An arginine on a target loop sits where both antibody chains meet it in the starting model, with hydroxyl groups from the heavy chain on one hand and another positive charge from the light chain on the other. It belongs to an L,D-transpeptidase catalytic domain-containing protein from Cutibacterium. Every structure and binding outcome here is computed rather than measured.

The target sequence: MKGAKVACASKADRKLRYMENGKVIAEFDARFGAPGTQTRNGVFKVYMKHQNHYSTIYHVTMPYAMFFDGGEAIHYSADFARYGWAHGSGGCINVRDMNAARWLWNKIPVGTKVVVY

The starting antibody Fv: VH: QVQLVESGGGVVRPGRSLRLSCAASGFDFSIRTMNWVRQAPGKGLEWVAYITPMSNSIYYRDSVKGRFTISRDDSKNTLYLQMNSLRTEDTAVYYCARGLWDGFPGFGDKNLKDVWGLGTTVTVSS VL: DIVMTQSPLSLSVTPGEPASISCRSSQSLLASYGANILDWYLQKPGHSPQLLIYLASNRFSGVPDRFSGSGSGTEYTLKISRVEAEDVGVYYCMQFLNRLYTFGQGTKLEIK

Backbone model:
């Protein structure tokens, strides 16, 4: 049975939780898409990872990007680190601690399940 | 050398089934959105379906929903279209098209069709 | 569904002269993040389609600079500054707003 690793993103809790075998291993503050660019709910798999991705849509660097739904990724956001939840993202799941984002990026292989609710 | 090669077209009666394949080479198939687009004789282009990496998302045009199934086998670098309950209006050349890779610096996933196959012909007639 | 309407549906141009093709959408193609989700394709006679312009105004790799795209919202234009014989074919606009896409009817370009 595969699927021991899961990233669970709760919009209501504003949290991203890394889980192994159903147990929470780490938990991070998370920011989601603003109204009009809402992060989609669903079950996805990480299909591509970029250690340092530049987004021309948002005109920002996306450190430790873990793509799970088209252009939507889990990544570190300096904007989220600076402003917190004052505004949302363009649809990505933001992490505001660079060390946490790097840690997660190194834990999550391509194929890891991402659940957004 | 990037290539997409469609196969599986043919002549069938209404109500029958066909399965199209698209063999991909020269790129990392597993990270690309893949599309089926068709063109009826003398008509314009019509999107049919697409499937994103890991089969995370699958979309169909309304007229084929419930009859056609898009799928992918990343271990074989192959895209499929299972076409059931075929109708005369499904008669077309069917193209396989690769979506623009979202990981290019400066791009989000737009599902742009940057590489196309030569097409395979499906004829549904009594 | 977003309806894409092209005009003209047919165009006959003397070599070396400019050409202009319009595409109108039934609703704005301007995404909330500022991009116009409108592309242009060319299908040359006997060939599969090829991408020319993406996001309304960006030329795809290898597309000659005589091709340009413009527009925003519901109205978009593809221009060819000097038509050459190799430009013959059918031009399609296409939208991909909200993860479903539709093509315009096509504009056939011929040489006089």
């Amino acid at each position: 049975m595969k699927g021991a690793k899961v990233a669970c993103a709760s919009k209501a809790d504003r949290k991203l939780r890394y889980m192994e075998n159903g147990k929470v291993i780490a938990e991070f503050d998370a920011r989601f898409g603003a109204p009009g660019t809402q992060t989609r709910n669903g079950v996805f798999k990480v299909y591509m990872k970029h250690q340092n991705h530049y987004s021309t849509i948002y005109h920002v660097t996306m450190p430790y990007a873990m793509f799970f739904d088209g252009g939507e990724a889990i990544h570190y956001s300096a904007d989220f680190a600076r402003y917190g939840w004052a505004h949302g993202s363009g649809g990505c799941i933001n992490v505001r601690d660079m060390n946490a984002a790097r840690w997660l990026w190194n834990k999550i292989p391509v194929g890891t399940k991402v659940v957004v609710y | 050398q990037v290539q997409l090669v469609e196969s599986g077209g043919g002549v069938v009666r209404p109500g029958r089934s066909l399965r199209l394949s698209c063999a991909a080479s020269g790129f990392d198939f597993s990270i690309r959105t893949m599309n089926w687009v068709r063109q009826a004789p003398g008509k314009g282009l019509e999107w049919v379906a697409y499937i994103t990496p890991m089969s995370n998302s699958i979309y169909y045009r309304d007229s084929v929903k419930g009859r056609f199934t898009i799928s992918r086998d990343d271990s074989k670098n192959t895209l499929y279209l299972q076409m059931n309950s075929l109708r005369t209006e499904d008669t077309a050349v069917y193209y396989c098209a690769r979506g623009l890779w979202d990981g290019f610096p400066g791009f989000g996933d737009k599902n742009l069709k940057d590489v196309w196959g030569l097409g395979t012909t499906v004829t549904v007639s009594s | 569904d977003i309806v894409m309407t092209q005009s003209p549906l047919s165009l006959s141009v003397t070599p070396g002269e400019p050409a202009s093709i319009s595409c109108r959408s039934s609703q704005s193609l301007l995404a909330s993040y500022g991009a116009n989700i409108l592309d242009w394709y060319l299908q040359k006679p006997g060939h599969s389609p090829q991408l020319l312009i993406y996001l309304a105004s960006n030329r795809f790799s290898g597309v000659p600079d005589r091709f340009s795209g413009s527009g925003s919202g519901t109205e978009y234009t593809l221009k060819i500054s000097r038509v050459e014989a190799e430009d013959v074919g059918v031009y399609y606009c296409m939208q991909f707003l909200n993860r479903l896409y539709t093509f315009g009817q096509g504009t056939k370009l011929e040489i006089k």

H: and L: mark the binder's heavy and light chains, and target residues carry no prefix, so our arginine is Arg40. Numbering is sequential along each chain.

Step 1. Would the H:M54G + H:F107G variant bind less well than the starting design?

Result: Yes, it is predicted to bind far less well. H:Met54 in CDR-H2 rests against Lys45 and Tyr47, while H:Phe107 has no consistent partner. The variant cannot be placed reliably. Glycine removes packing surface and loosens loops, but we cannot separate the two substitutions here.

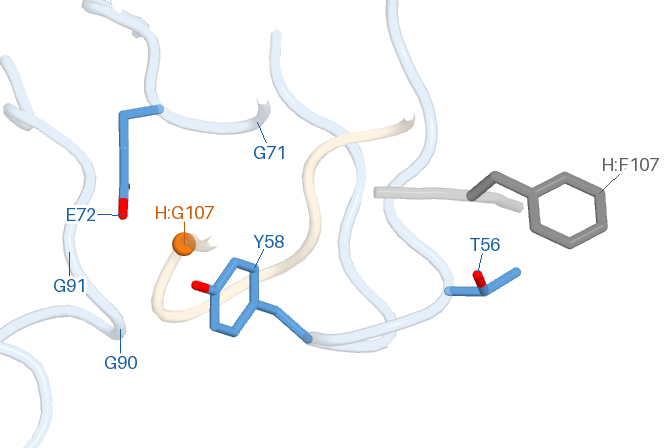
H:F107G laid onto the earlier pose near Tyr58, Glu72 and Gly90, with the old side chain gray, the new residue orange and target residues blue. Only one of the repeated predictions is pictured each time, with dashes for its possible hydrogen bonds; the description keeps to bonds found in a majority of the models.

Step 2. Is the L:F60A variant worth pursuing for binding?

Result: No, it is predicted to bind worse. L:Phe60 in CDR-L2 makes no lasting contact with the target, and the variant's position is uncertain, so the contacts do not explain the loss.

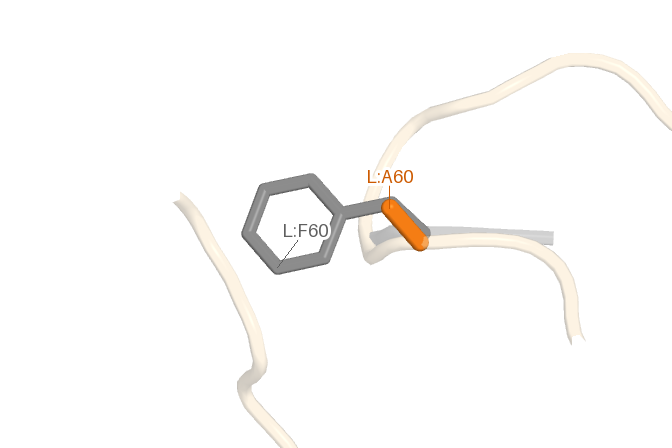
L:F60A, with no target residue close enough to draw.

Step 3. Does H:N56Q + H:D109N make the association less stable?

Result: Yes, the modelled association is much less stable. H:Asn56 lies against Phe44 and hydrogen-bonds to the backbone of Lys45 and Phe68, whereas H:Asp109 only grazes Gly70 and Gly71. No dependable pose emerges. Glutamine keeps the amide, but its extra carbon may spoil the fit to those backbone groups.

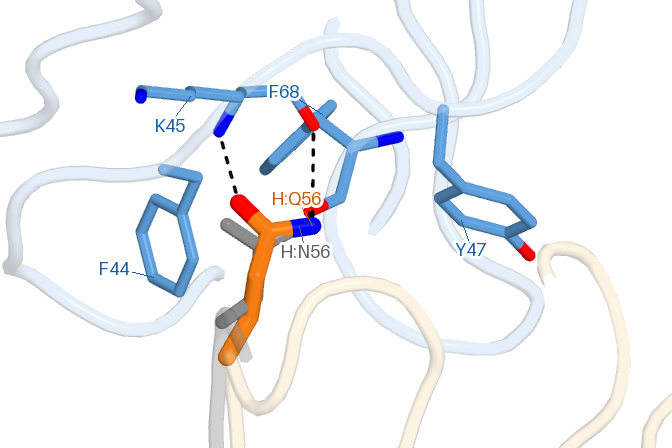
H:N56Q beside Phe44, Lys45, Tyr47 and Phe68.

Step 4. Is H:N56D + H:D109Y a neutral change as far as binding goes?

Result: No, it is predicted to be strongly detrimental, again without a trustworthy pose. Aspartate matches asparagine in size, but adds a charge and cannot donate a side-chain hydrogen bond. Steps 3 and 4 suggest that both length and chemistry matter at H:Asn56, although each also changes H:Asp109.

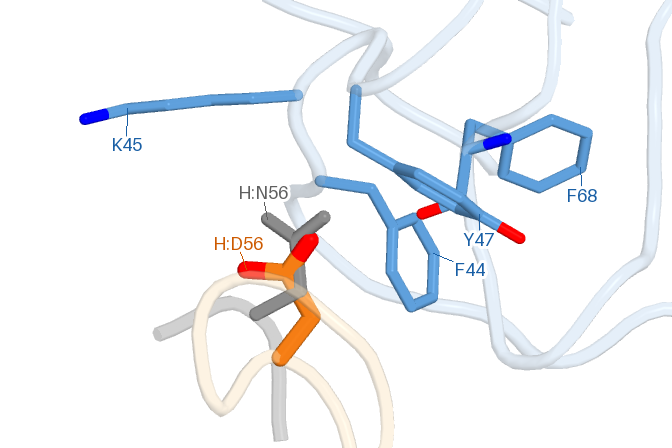
H:N56D beside Phe44, Lys45, Tyr47 and Phe68.

Step 5. Does the H:P53L variant bind less well than the running best?

Result: Yes, far less well in the prediction. H:Pro53 sits against Tyr47, and where leucine would sit is unresolved. Both are nonpolar, so proline's compact ring or its restraint on the loop is probably what counts.

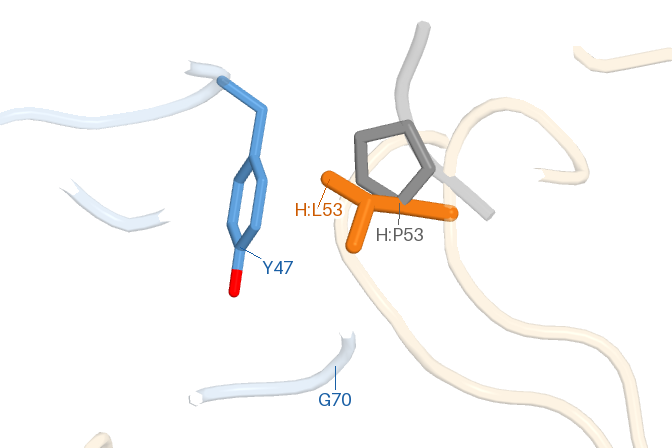
H:P53L near Tyr47 and Gly70.

Step 6. Would the H:M54Q + H:G103H variant bind less well than the running best?

Result: Yes, it is expected to bind less well. Glutamine brings a polar tip to the position facing Lys45 and Tyr47, and histidine adds bulk where H:Gly103 just brushes His53. Either could hurt, and the variant's pose is too uncertain to decide.

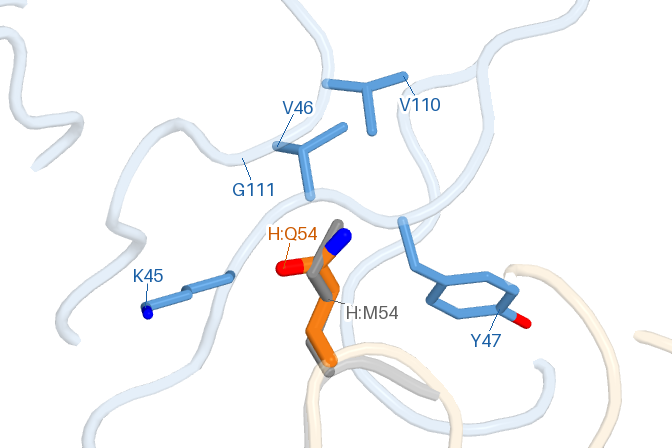
H:M54Q near Lys45, Tyr47 and Val110.

Step 7. Is the L:S32V variant worth pursuing for binding?

Result: Yes, it is predicted to bind far better and becomes the running best. L:Ser32 in CDR-L1 hardly reaches Thr37, but valine packs against it. A small branched hydrocarbon plausibly suits threonine's methyl group, though this contact may not explain the whole gain.

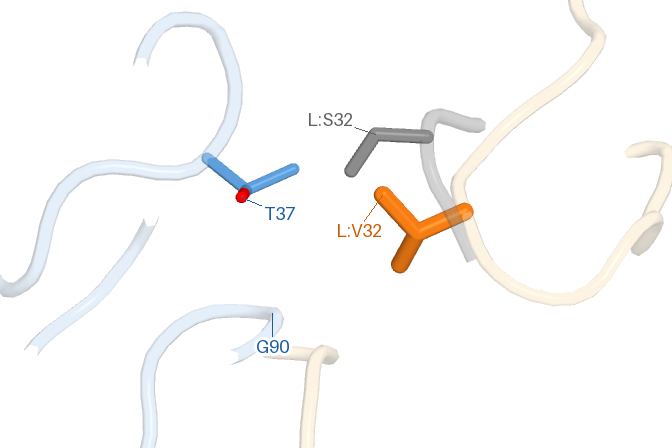
L:S32V near Thr37 and Gly90, with the old binder laid onto the new pose.

Step 8. Does H:G108A + H:K110R make the association less stable?

Result: No, computed stability is about the same, and the pair is not kept. Alanine loses glycine's faint touch on Gly71. Arginine, replacing a lysine with no regular partner, lies against Tyr58 and hydrogen-bonds to it, while L:Tyr33 gains a bond to the Gly90 backbone. Added contacts need not bring a net benefit.

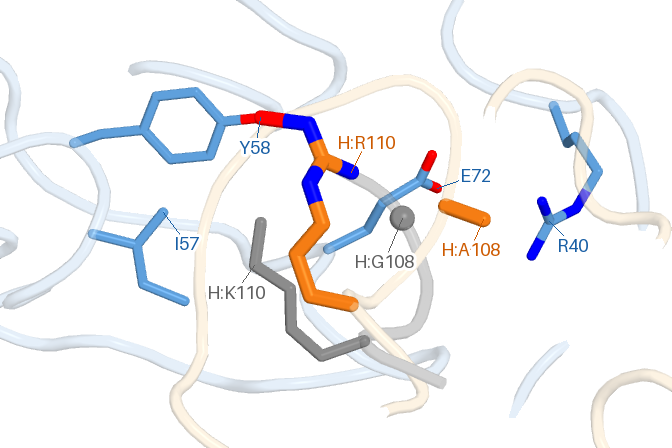
H:G108A + H:K110R with Arg40, Ile57, Tyr58 and Glu72.

Step 9. Is H:S57V + H:G108N neutral for binding?

Result: No, the predicted harm is large. H:Ser57 hydrogen-bonds to Arg40 and Asp69. Valine contacts Arg40 and Phe44 but has no hydroxyl, and the bond from H:Thr52 to Asp69 disappears too. The broken polar network is the likelier cause, since H:Asn108 gives up only the slight Gly71 contact also lost in step 8.

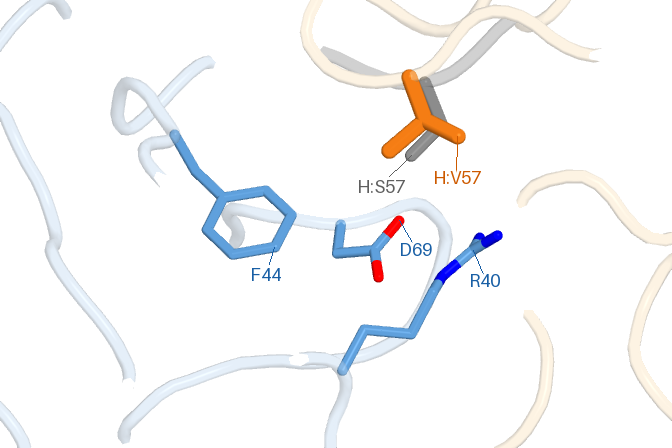
H:S57V beside Arg40, Phe44 and Asp69.

Step 10. Does the H:M54E + L:Y54R variant bind less well than the running best?

Result: Yes, its modelled binding is weaker. Glutamate still meets Lys45 and Tyr47, and neither the old nor the new light-chain residue holds a contact. The pose shifts, however: L:Val32 moves from Thr37 to Tyr58, H:Phe104 leaves Tyr58, and L:Arg99 gains a bond to the Gln38 backbone. Putting an acid beside a lysine is no guarantee of improvement.

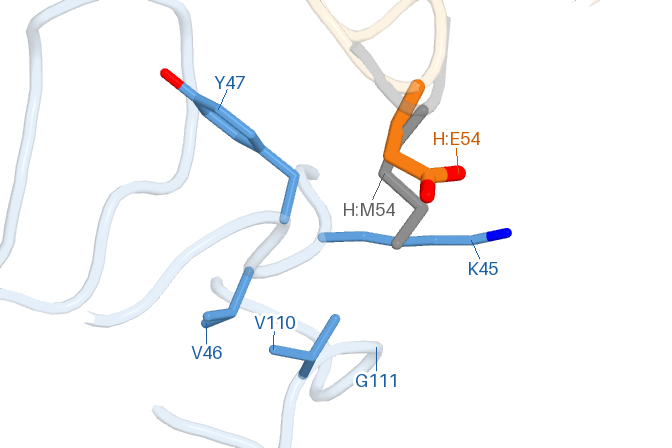
H:M54E near Lys45, Tyr47 and Val110.

Step 11. Would the H:F104Y + H:F107G variant bind less well than the running best?

Result: No, it is predicted to bind about as well, and the running best stands. Both phenylalanines lean on Tyr58, and neither replacement keeps a steady contact, so that packing seems dispensable here. Tolerance of H:F107G also points suspicion toward H:M54G in step 1, although the background differs.

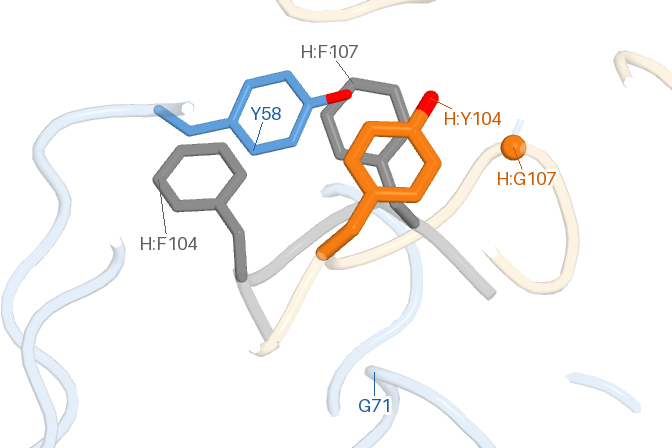
H:F104Y + H:F107G near Tyr58 and Gly71, with the old binder laid onto the new pose.

Step 12. Is the H:Y59V + H:K110D variant worth pursuing for binding?

Result: Yes, it is predicted to bind better, and both substitutions join L:S32V in the running best. Unlike the lysine, H:Asp110 settles against Gly70 and hydrogen-bonds to the Gly71 backbone, a natural partner for a carboxylate. Valine gives up the bond from H:Tyr59 to Arg40, but H:Tyr50 supplies one instead.

H:Thr52 and H:Ser57 gain packing, while the light chain loses some, including L:Val32 on Thr37 and L:Arg99 on Arg40. The benefit may come from this wider rearrangement, and neither substitution can claim it alone.

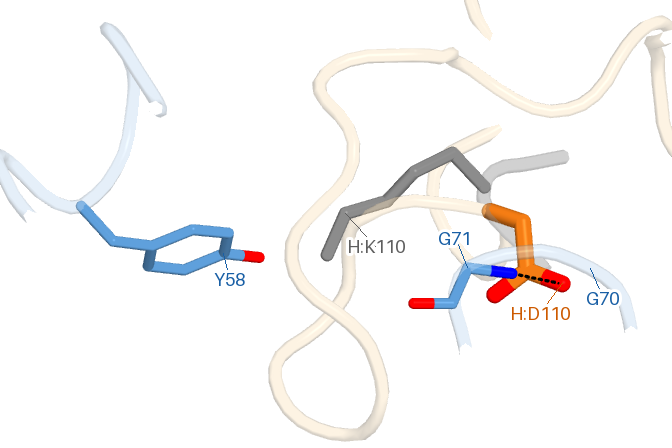
H:K110D near Tyr58, Gly70 and Gly71.

Step 13. Does H:W101Y + L:Y54D make the association less stable?

Result: Yes, predicted stability falls. H:Trp101 in CDR-H3 spans Met48, His50, His53 and Phe67, whereas the smaller tyrosine meets Ile57 instead. L:Tyr54, a framework residue that now rests on Ile57, loses that contact as aspartate. H:Leu100, H:Asp102 and H:Phe104 lose contacts too. The broad indole may help seat the loop, though the light-chain change could share the blame.

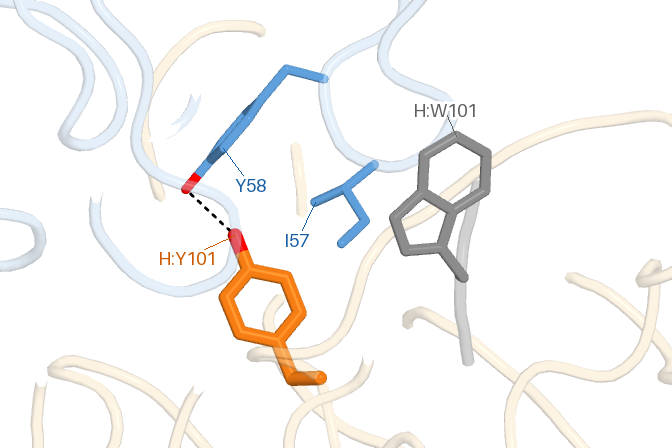
H:W101Y near Ile57 and Tyr58, with the old binder laid onto the new pose.

Step 14. Is H:D102Y a neutral change as far as binding goes?

Result: Yes, it is about neutral in the prediction and is not carried forward. H:Asp102 makes side-chain or backbone hydrogen bonds with His53, Ser55, Thr56 and Ile57. Tyrosine merely skims His53, and H:Phe104 and H:Pro105 lose some packing. The contacts do not explain this tolerance; perhaps aspartate's bonds only just repay the cost of taking its charge out of water.

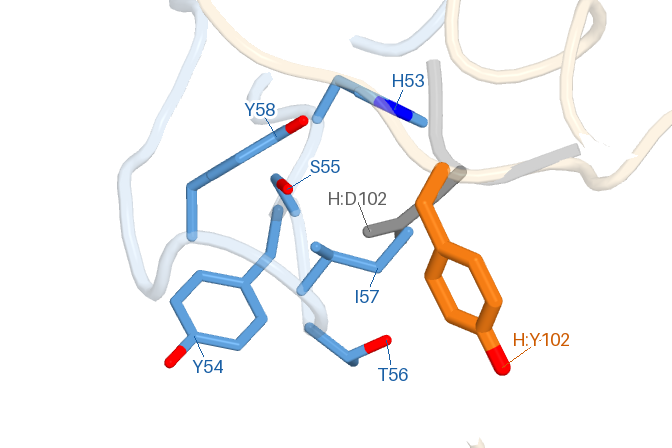
H:D102Y beside the target stretch from His53 to Tyr58.

Step 15. Does the H:F104Y + L:I37L variant bind less well than the running best?

Result: No, it is predicted to bind better and becomes the running best. H:Tyr104 keeps phenylalanine's contacts with Tyr58 and Val60 but drops Ser55 and Met62. L:Leu37 lightly touches Gly36 and Thr37, where isoleucine has no steady contact. Elsewhere, L:Arg99 gains packing against Glu72, while H:Ser57 loses its packing on Arg40 and H:Asp102 its bond to Ser55. These mixed changes offer no clear cause, and H:F104Y is never tested alone, so the credit stays with the pair.

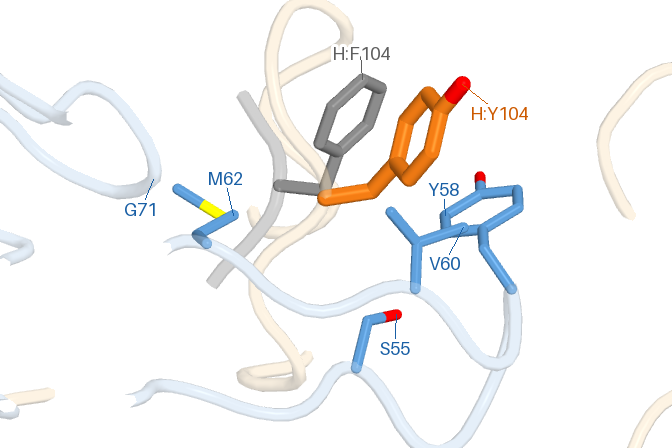
H:F104Y among Ser55, Tyr58, Val60 and Met62.

Step 16. Would the L:Y33Q + L:R99L variant bind less well than the running best?

Result: Yes, it is expected to bind far less well. L:Tyr33 hydrogen-bonds to Arg31, Asp79 and His87, whereas glutamine engages only Ser89. Leucine removes the positive charge of L:Arg99 near Arg40, but also its salt bridge with Glu72 and its bond to the Gln38 backbone. H:Phe107 leaves Gly90 as well. Together, these losses probably outweigh any relief from repulsion.

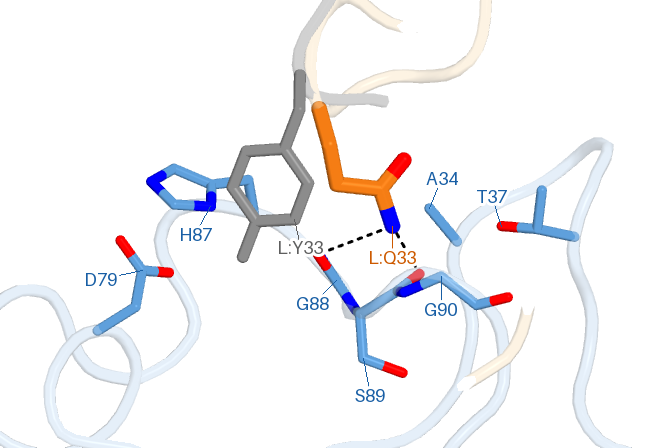
L:Y33Q near Asp79, His87 and Ser89.

The best design overall is the one from step 15, carrying H:Y59V + H:F104Y + H:K110D + L:S32V + L:I37L. It is predicted to bind far better than the start, and its interface is modelled with confidence.

Its sequence: VH: QVQLVESGGGVVRPGRSLRLSCAASGFDFSIRTMNWVRQAPGKGLEWVAYITPMSNSIVYRDSVKGRFTISRDDSKNTLYLQMNSLRTEDTAVYYCARGLWDGYPGFGDDNLKDVWGLGTTVTVSS VL: DIVMTQSPLSLSVTPGEPASISCRSSQSLLAVYGANLLDWYLQKPGHSPQLLIYLASNRFSGVPDRFSGSGSGTEYTLKISRVEAEDVGVYYCMQFLNRLYTFGQGTKLEIK

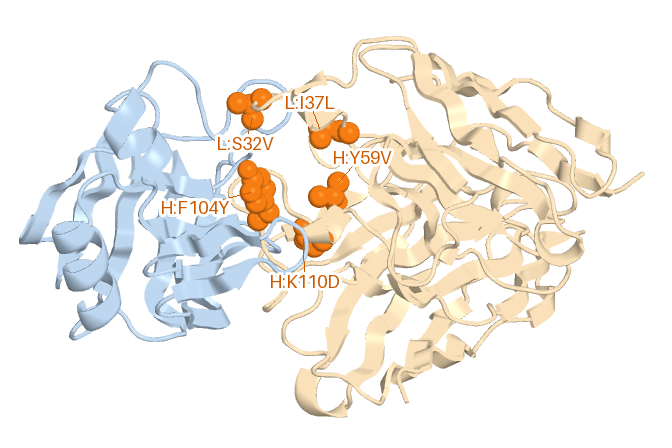
The final complex, with the target pale blue, the binder pale orange and side chains that differ from the start as orange spheres.

So what does this target want from a binder? In CDR-H2, the predictions favor nonpolar H:Pro53 and H:Met54 against Tyr47, and the short amide of H:Asn56 at the backbone of Lys45 and Phe68. Around Arg40 and Asp69 they favor hydroxyl groups, supplied by H:Tyr50, H:Thr52 and H:Ser57. In CDR-H3, they favor the large ring of H:Trp101 over Met48, His53 and Phe67. H:Tyr104 on Tyr58 and Val60 is favored together with L:Leu37, and H:Asp110 beside Gly70 together with H:Val59.

On the light chain, the clearest predicted gain comes from small, nonpolar L:Val32, which ends up against Ala34 and His87. The models also favor an aromatic hydroxyl at L:Tyr33 and a positive charge at L:Arg99, within reach of Glu72. They argue against reshaping CDR-H2 where it meets Tyr47 and Phe44, shrinking the tryptophan, or putting hydrocarbons in place of the polar partners of Asp69 and Glu72, though most of these warnings rest on paired substitutions.